# Shaping a helical minibinder against an RNA methyltransferase domain

The binder covers a target surface with two characters: a largely hydrophobic patch near the N-terminus, and adjoining loops where nonpolar side chains lie among charged ones. The target is a ribosomal RNA adenine methylase transferase N-terminal domain-containing protein from Nitrospirota, and the 63-residue binder meets it with two helices.

Target sequence: MCAVCPSWLSFILYNPLRKAFTDRAKILEESGITPDSIVLEIGAGNGFLTEVLAGRAQKVIAVELQDGMVRKLEKRIERLRDRVEIVRADIAALTLGDGIADVCLLYYSFHEVSNKEGAVTQISRAVRKGGILSIYEPAIEVTKRAMEKTVAAFEQKGFLREVISDRTFTRFARLRKKADT

Starting binder: SDEEDERRELMAARKATLALYQSLLATLLAMGPEGNQYLRDMVADARAMIRRIKRKMKELAAQ

Co-folded model of the target and the binder:
């Protein structure tokens, strides 16, 4: 990404701004998503990532609180609906069962959760032992310290750090839930 | 203080992001979007993002 965009290269990167600009394939790869994965997506929004998740994973459980967003999500993944379970809920108030997900993906969503402690509890339960928690947060909303607090909260629930990466506009963490000893 | 350091960090990130979108908007307008729906949509998205970032900077400065 060019920080000052005087050149044609910036033009190539913004088409349409989010779609051309966001490497969704890289996000899925960094999150360890495979054709066998059951993916829990928290804060699915209008389905921007959900559509590529549904094309790559065995199943997507897409959690979204806002009714208007759920309607957009349903439309976006209409042709992939058999791969996606849409759950209109606040993750902090939702119990999904223990170990039901191979990967939980939080894409620019955790900072919007009002009850973070409750969300940490429910997400931690839902991710299977040996499973992945993948967290992306925007630098314009989430400081390094705030991201560290989020990671630390999951560490207290038995997650270990695999990747911590601060990028120009994005903070990324991939955590792994400890297996049984 | 930690709060002041975090406020400074957020402001810096917002200023950098604003500059990026302002530069992008200038580039898109120079391309002449009038006859291209795709370019017009990108201009609208850039303008919306600039307004959002400016609002967030104003809110942060008021703390």
């Amino acid at each position: 990404m060019c920080a000052v965009c005087p050149s044609w290269l910036s033009f190539i990167l913004y088409n349409p701004l989010r779609k051309a600009f966001t490497d969704r394939a890289k996000i899925l790869e960094e999150s360890g998503i495979t054709p066998d994965s059951i993916v829990l997506e928290i804060g699915a929004g209008n389905g921007f990532l959900t559509e590529v998740l549904a094309g790559r994973a065995q199943k997507v459980i897409a959690v979204e609180l806002q009714d208007g967003m759920v309607r957009k999500l349903e439309k976006r993944i209409e042709r992939l609906r058999d791969r996606v379970e849409i759950v209109r809920a606040d993750i902090a108030a939702l119990t999904l069962g223990d170990g039901i997900a191979d990967v939980c993906l939080l894409y620019y969503s955790f900072h919007e959760v009002s009850n973070k402690e409750g969300a940490v509890t429910q997400i931690s339960r839902a991710v299977r032992k040996g499973g992945i928690l993948s967290i992306y947060e925007p630098a314009i909303e989430v400081t390094k310290r705030a991201m560290e607090k989020t990671v630390a909260a999951f560490e207290q629930k038995g997650f270990l750090r695999e990747v911590i990466s601060d990028r120009t506009f994005t903070r990324f963490a991939r955590l792994r839930k400890k297996a049984d000893t | 203080s930690d709060e002041e350091d975090e406020r400074r960090e957020l402001m810096a990130a917002r200023k950098a992001t604003l500059a990026l979108y302002q530069s992008l908007l200038a580039t898109l307008l120079a391309m002449g979007p009038e006859g291209n729906q795709y370019l017009r949509d990108m201009v609208a998205d850039a303008r919306a993002m600039i307004r959002r970032i400016k609002r967030k900077m104003k809110e942060l400065a008021a703390q």

Nothing here has been assayed; all structures and effects on binding are computed predictions. Each variant is made from the baseline, the best design so far, and compared with it. Target residues are labelled as such, and all others belong to the binder.

## 1. L20->K/Y38->R

L20 in helix 1 rests against target M1 and F169, and Y38 in helix 2 against target P16. With both mutations, predicted association is disfavored relative to the baseline.

K20 still reaches target F169, but R38 finds no lasting partner. The binder shifts, bringing M31 to target L9 while losing contacts that include L24 with target L17. Charges probably suit these nonpolar sites poorly.

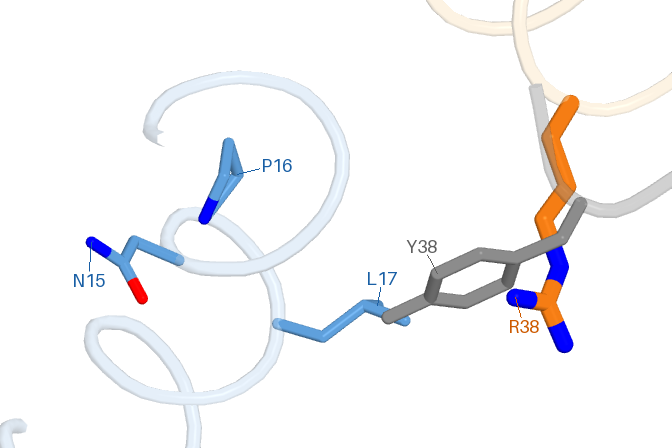
Y38->R beside target N15, P16 and L17, with the old side chain gray, the new one orange and target residues blue. The close-ups each come from a single predicted structure, whose polar contacts are dashed; the text counts only contacts that most of the models share.

## 2. T17->W/L24->N

On helix 1, T17 touches target I140 and F169, and L24 touches target L17. The variant's predicted affinity decreases.

No reliable bound structure emerges. Tryptophan may crowd the loops, or asparagine may be too polar for its leucine neighbor.

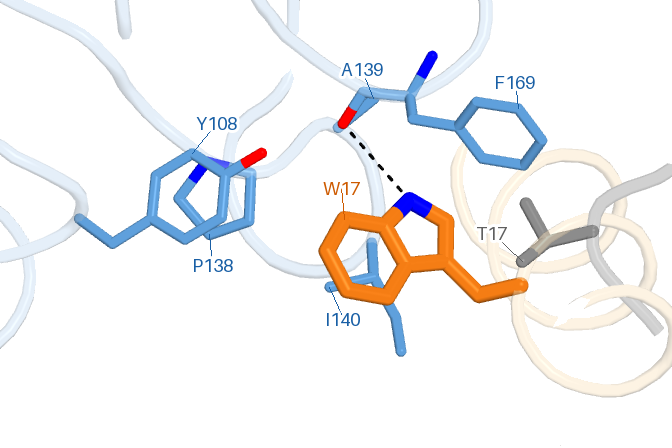
T17->W near target A139, I140 and F169.

## 3. L10->R/Y21->F/S23->A/Y38->E

L10 lies against target E141 and T143, Y21 grazes target L17 and F21, S23 has no regular partner, and Y38 covers target P16. For binding, this combination is predicted to be strongly detrimental.

The binder's placement becomes uncertain. New charges at two packing positions are plausible causes.

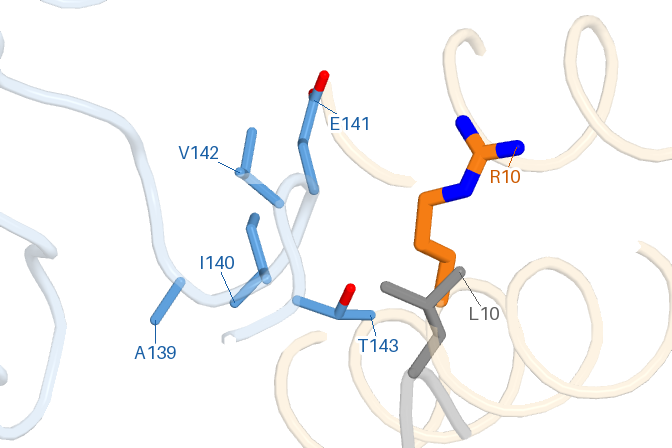
L10->R beside the target loop from A139 to T143.

## 4. E9->W/S23->N

E9 in helix 1 touches target T143, hydrogen-bonds to the backbone of target K144 and forms a salt bridge with target R171; S23 is unengaged. The modelled interface binds far worse.

The new contacts cannot be assigned, but tryptophan lacks the carboxylate behind both polar interactions, a likely source of the loss.

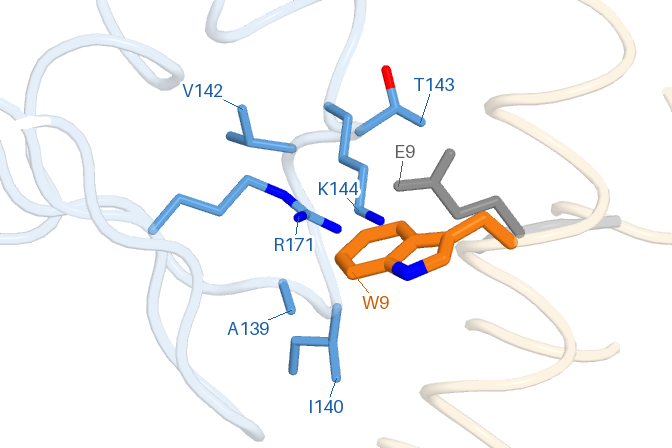
E9->W, laid onto the earlier design's pose, near target T143, K144 and R171.

## 5. S23->N

Here S23, which has no persistent target contact, changes alone. The prediction for S23->N: a probable wash.

N23 is equally unengaged, although the binder shifts. This points to E9->W as the damaging mutation in variant 4. The baseline keeps serine.

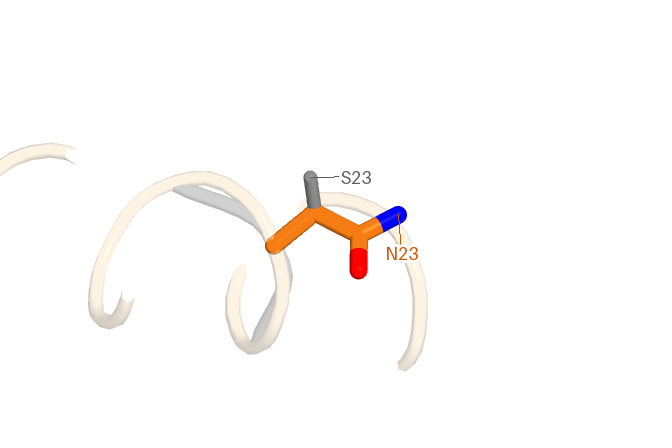
S23->N, with the old binder laid onto the new pose and no target residue close enough to draw.

## 6. L10->V

L10 reaches from helix 1 to target E141 and T143. For this binder, L10->V is predicted to hinder binding severely.

The complex has no dependable geometry. Valine is shorter, branches nearer the backbone and favors helices less, so hydrophobicity alone appears insufficient here.

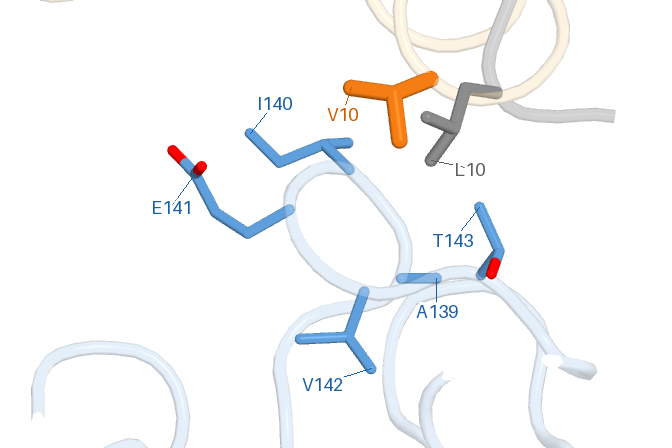
L10->V near target E141, V142 and T143.

## 7. L10->Y/A13->D/M31->W/K56->R

Alongside L10 and its loop contacts, A13 fits against target A139 and I140. M31 lacks a stable partner, while K56 in helix 2 pairs with target E141. With these mutations, computed association is heavily disfavored.

Without a trustworthy structure, the cause stays open. Tyrosine may crowd the loop, and aspartate puts charge where a methyl group met nonpolar residues.

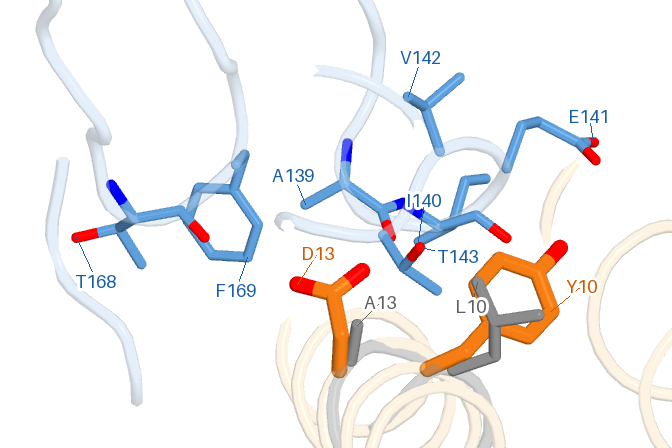
L10->Y/A13->D, laid onto the earlier design's pose, near target A139, I140, E141 and T143.

## 8. L10->V/L24->T/R52->N/K56->R

L10 contacts target E141 and T143, L24 meets target L17, and R52 and K56 both form salt bridges with target E141. The variant's expected affinity falls sharply.

Its bound position is unresolved. L10->V causes a large predicted loss alone and could account for this one, so little follows about the other mutations.

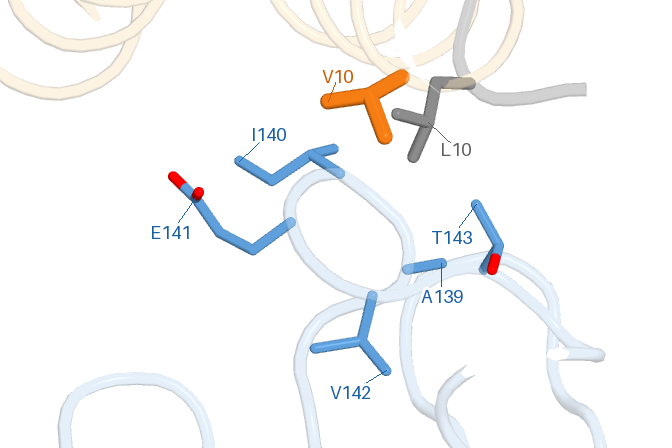
L10->V and target loop residues A139 to T143.

## 9. L10->N/R14->W/L20->I/M42->F

One turn from L10, R14 lies against target I140, hydrogen-bonds to its backbone and pairs with target E141. L20 touches target M1 and F169, and M42 brushes target N15 and L17. As far as modelled binding goes, the set is highly detrimental.

The binder cannot be placed reliably. Losing both the leucine packing and the arginine's polar bonds plausibly releases the loop.

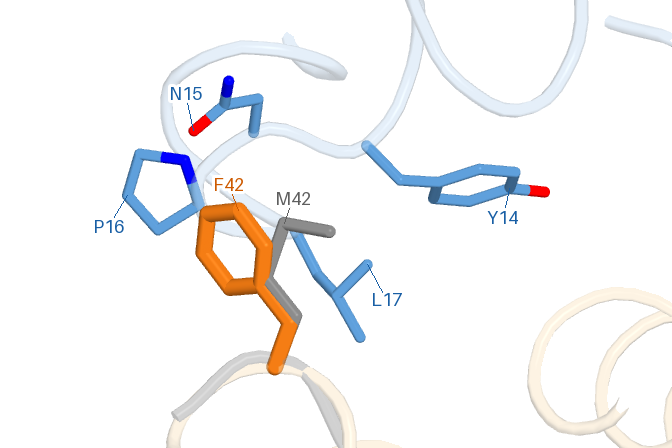
M42->F, laid onto the earlier design's pose, near target Y14, N15, P16 and L17.

## 10. R52->Y

R52 in helix 2 shares target E141 with R14 and K56. With tyrosine here, the interface is predicted to bind far better.

The binder shifts, and Y52 packs against target P6 and L9 while hydrogen-bonding to target E141. The gain may reflect the new position or relief from crowded positive charges, and need not come from the ring itself. This variant becomes the baseline.

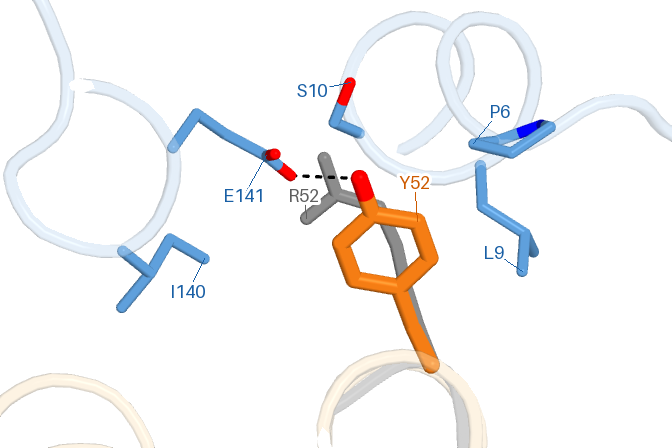
R52->Y, with the old binder laid onto the new pose, near target P6, L9 and E141.

## 11. E6->D/A16->I

In helix 1, E6 touches target T143 and R145 and hydrogen-bonds to the former, while A16 makes no consistent contact. The computed verdict on the pair: a probable improvement.

D6 stays against target T143 and forms a salt bridge with target R145, which D2 gives up. I16 reaches target F169. Either the rearranged charge pair or the added nonpolar contact could be responsible, and both mutations carry forward.

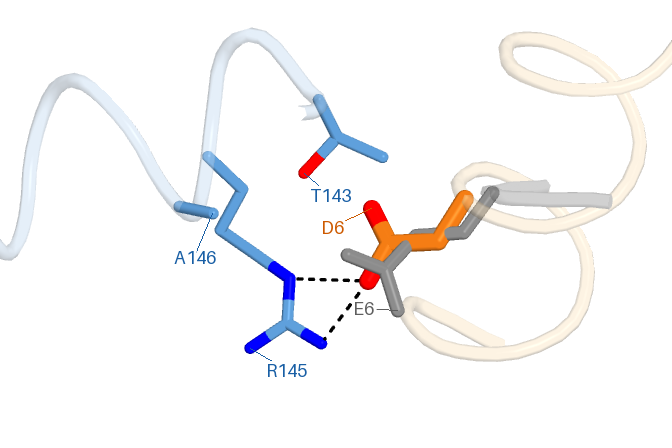
E6->D near target T143, R145 and A146.

## 12. Y21->M/L24->Y

In the current baseline, Y21 and L24 both lie against target L17, and L24 also meets target F21. The pair of mutations is predicted to be binding-neutral.

Both new side chains touch target L17 and F21, but the binder shifts and M42 leaves target L17. Gains and losses may cancel, and the baseline stands.

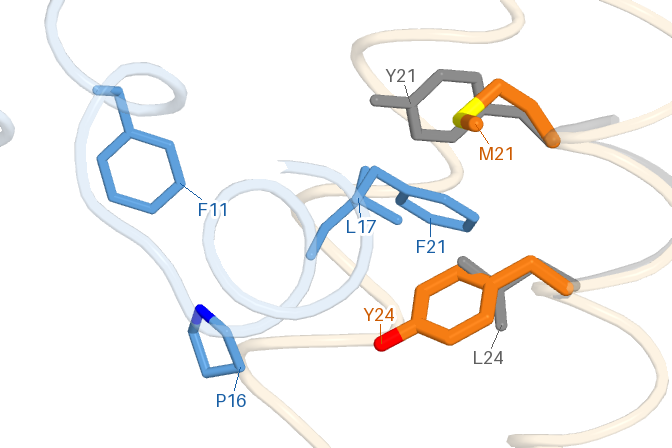
Y21->M/L24->Y near target F11, P16, L17 and F21.

## 13. L20->F/R40->Q/A44->D/D45->G

L20 contacts target F169. On helix 2, D45 abuts target L17, while R40 and A44 have no lasting partners. For the binder carrying these mutations, predicted association is favored over the baseline.

F20 spans target F21 and F169, G45 only skims target F11, N15 and L17, and Q40 and D44 remain unengaged. Aromatic packing and removal of a carboxylate from a hydrophobic patch are both reasonable explanations, though neither is isolated. All four mutations enter the baseline.

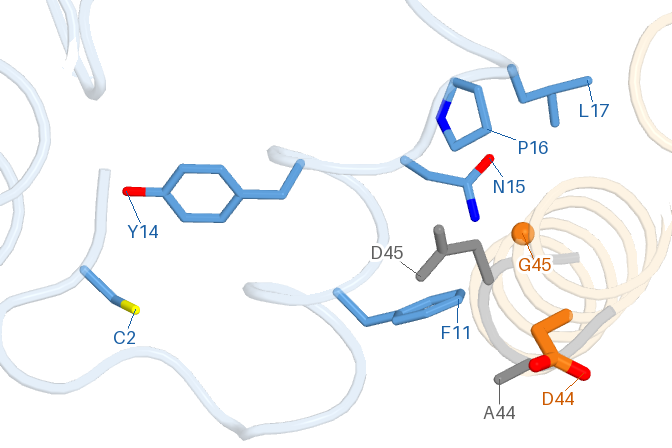
A44->D/D45->G near target F11, N15, P16 and L17.

## 14. D41->N

D41 in helix 2 touches target P16 and makes a backbone hydrogen bond to target N15. The variant's predicted affinity is maintained.

N41 preserves both interactions, suggesting that neither needs a negative charge. The baseline retains aspartate.

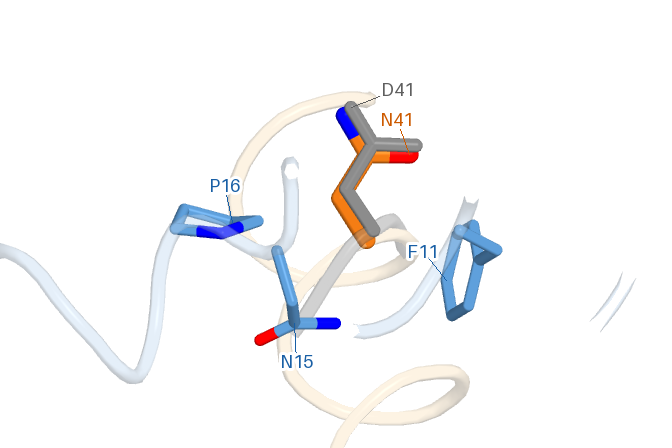
D41->N beside target F11, N15 and P16.

## 15. Y52->G

Y52 now rests against target W8 and hydrogen-bonds to target E141. For predicted binding, removing its side chain is neutral.

G52 has no stable contact, but K56 gains packing against target W8 and a salt bridge with target E141, apparently compensating. The benefit in variant 10 may therefore owe much to losing arginine. Tyrosine stays in the baseline.

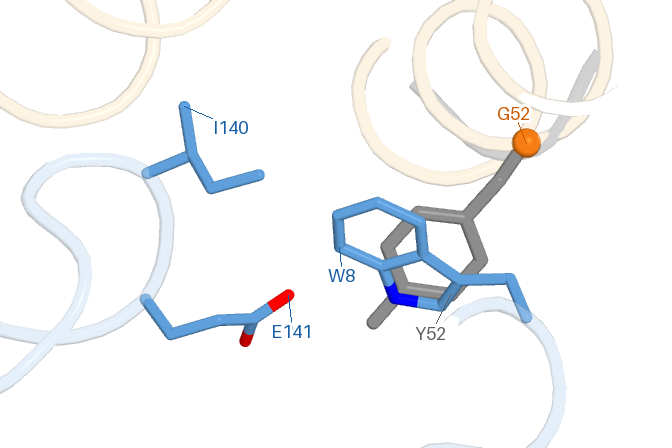
Y52->G near target W8, I140 and E141.

## 16. T17->S/D41->V/A46->I/Y52->Q

T17 meets target I140 and F169, D41 engages target N15 and P16, A46 grazes target L17, and Y52 contacts target W8 and E141. This variant's modelled interface binds worse.

S17 scarcely reaches its partners, V41 merely brushes target Y14, and Q52 is disengaged. I46 gains packing against target L17, and K56 pairs with target E141. Since position 52 tolerates glycine, the lost contacts at 17 and 41 are likelier causes. None of these mutations is kept.

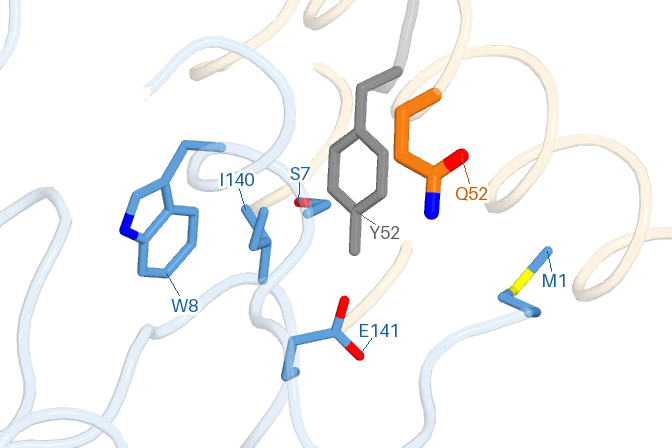
Y52->Q near target W8, I140 and E141.

## What the target asks of a binder

The best design is variant 13, predicted to bind far better than the start. It carries E6->D/A16->I/L20->F/R40->Q/A44->D/D45->G/R52->Y.

Final binder: SDEEDDRRELMAARKITLAFYQSLLATLLAMGPEGNQYLQDMVDGARAMIRYIKRKMKELAAQ

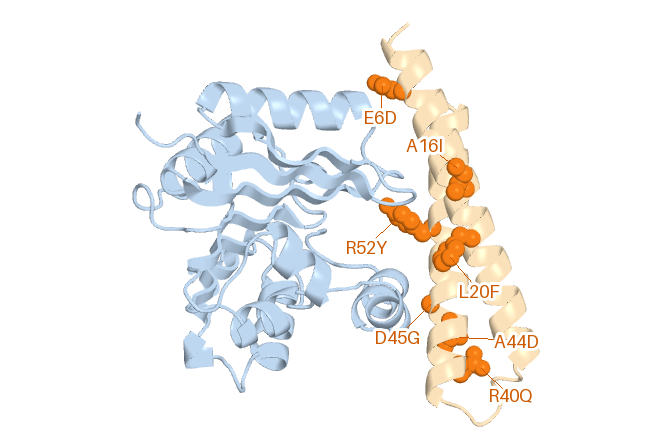
The final complex, with the target pale blue, the binder pale orange and side chains that differ from the start as orange spheres.

Along the target loops, the predictions favor leucine at binder position 10 and glutamate at 9, facing target K144 and R171. The best design also keeps a small A13, T17 against target I140 and F169, R14 paired with target E141, and an acid at 6 near target R145, although these are never varied alone.

Around target P16, L17, F21 and F169, the predictions favor nonpolar or aromatic side chains at binder positions 20, 21, 24, 38 and 42. Position 41 accepts aspartate or asparagine. At 52, tyrosine is favored over arginine, though glycine does about as well in the final design.

The clearest things to avoid are valine at 10 and tryptophan at 9. Combined mutations also argue, less directly, against other replacements for L10 and against charged or polar groups facing the hydrophobic patch.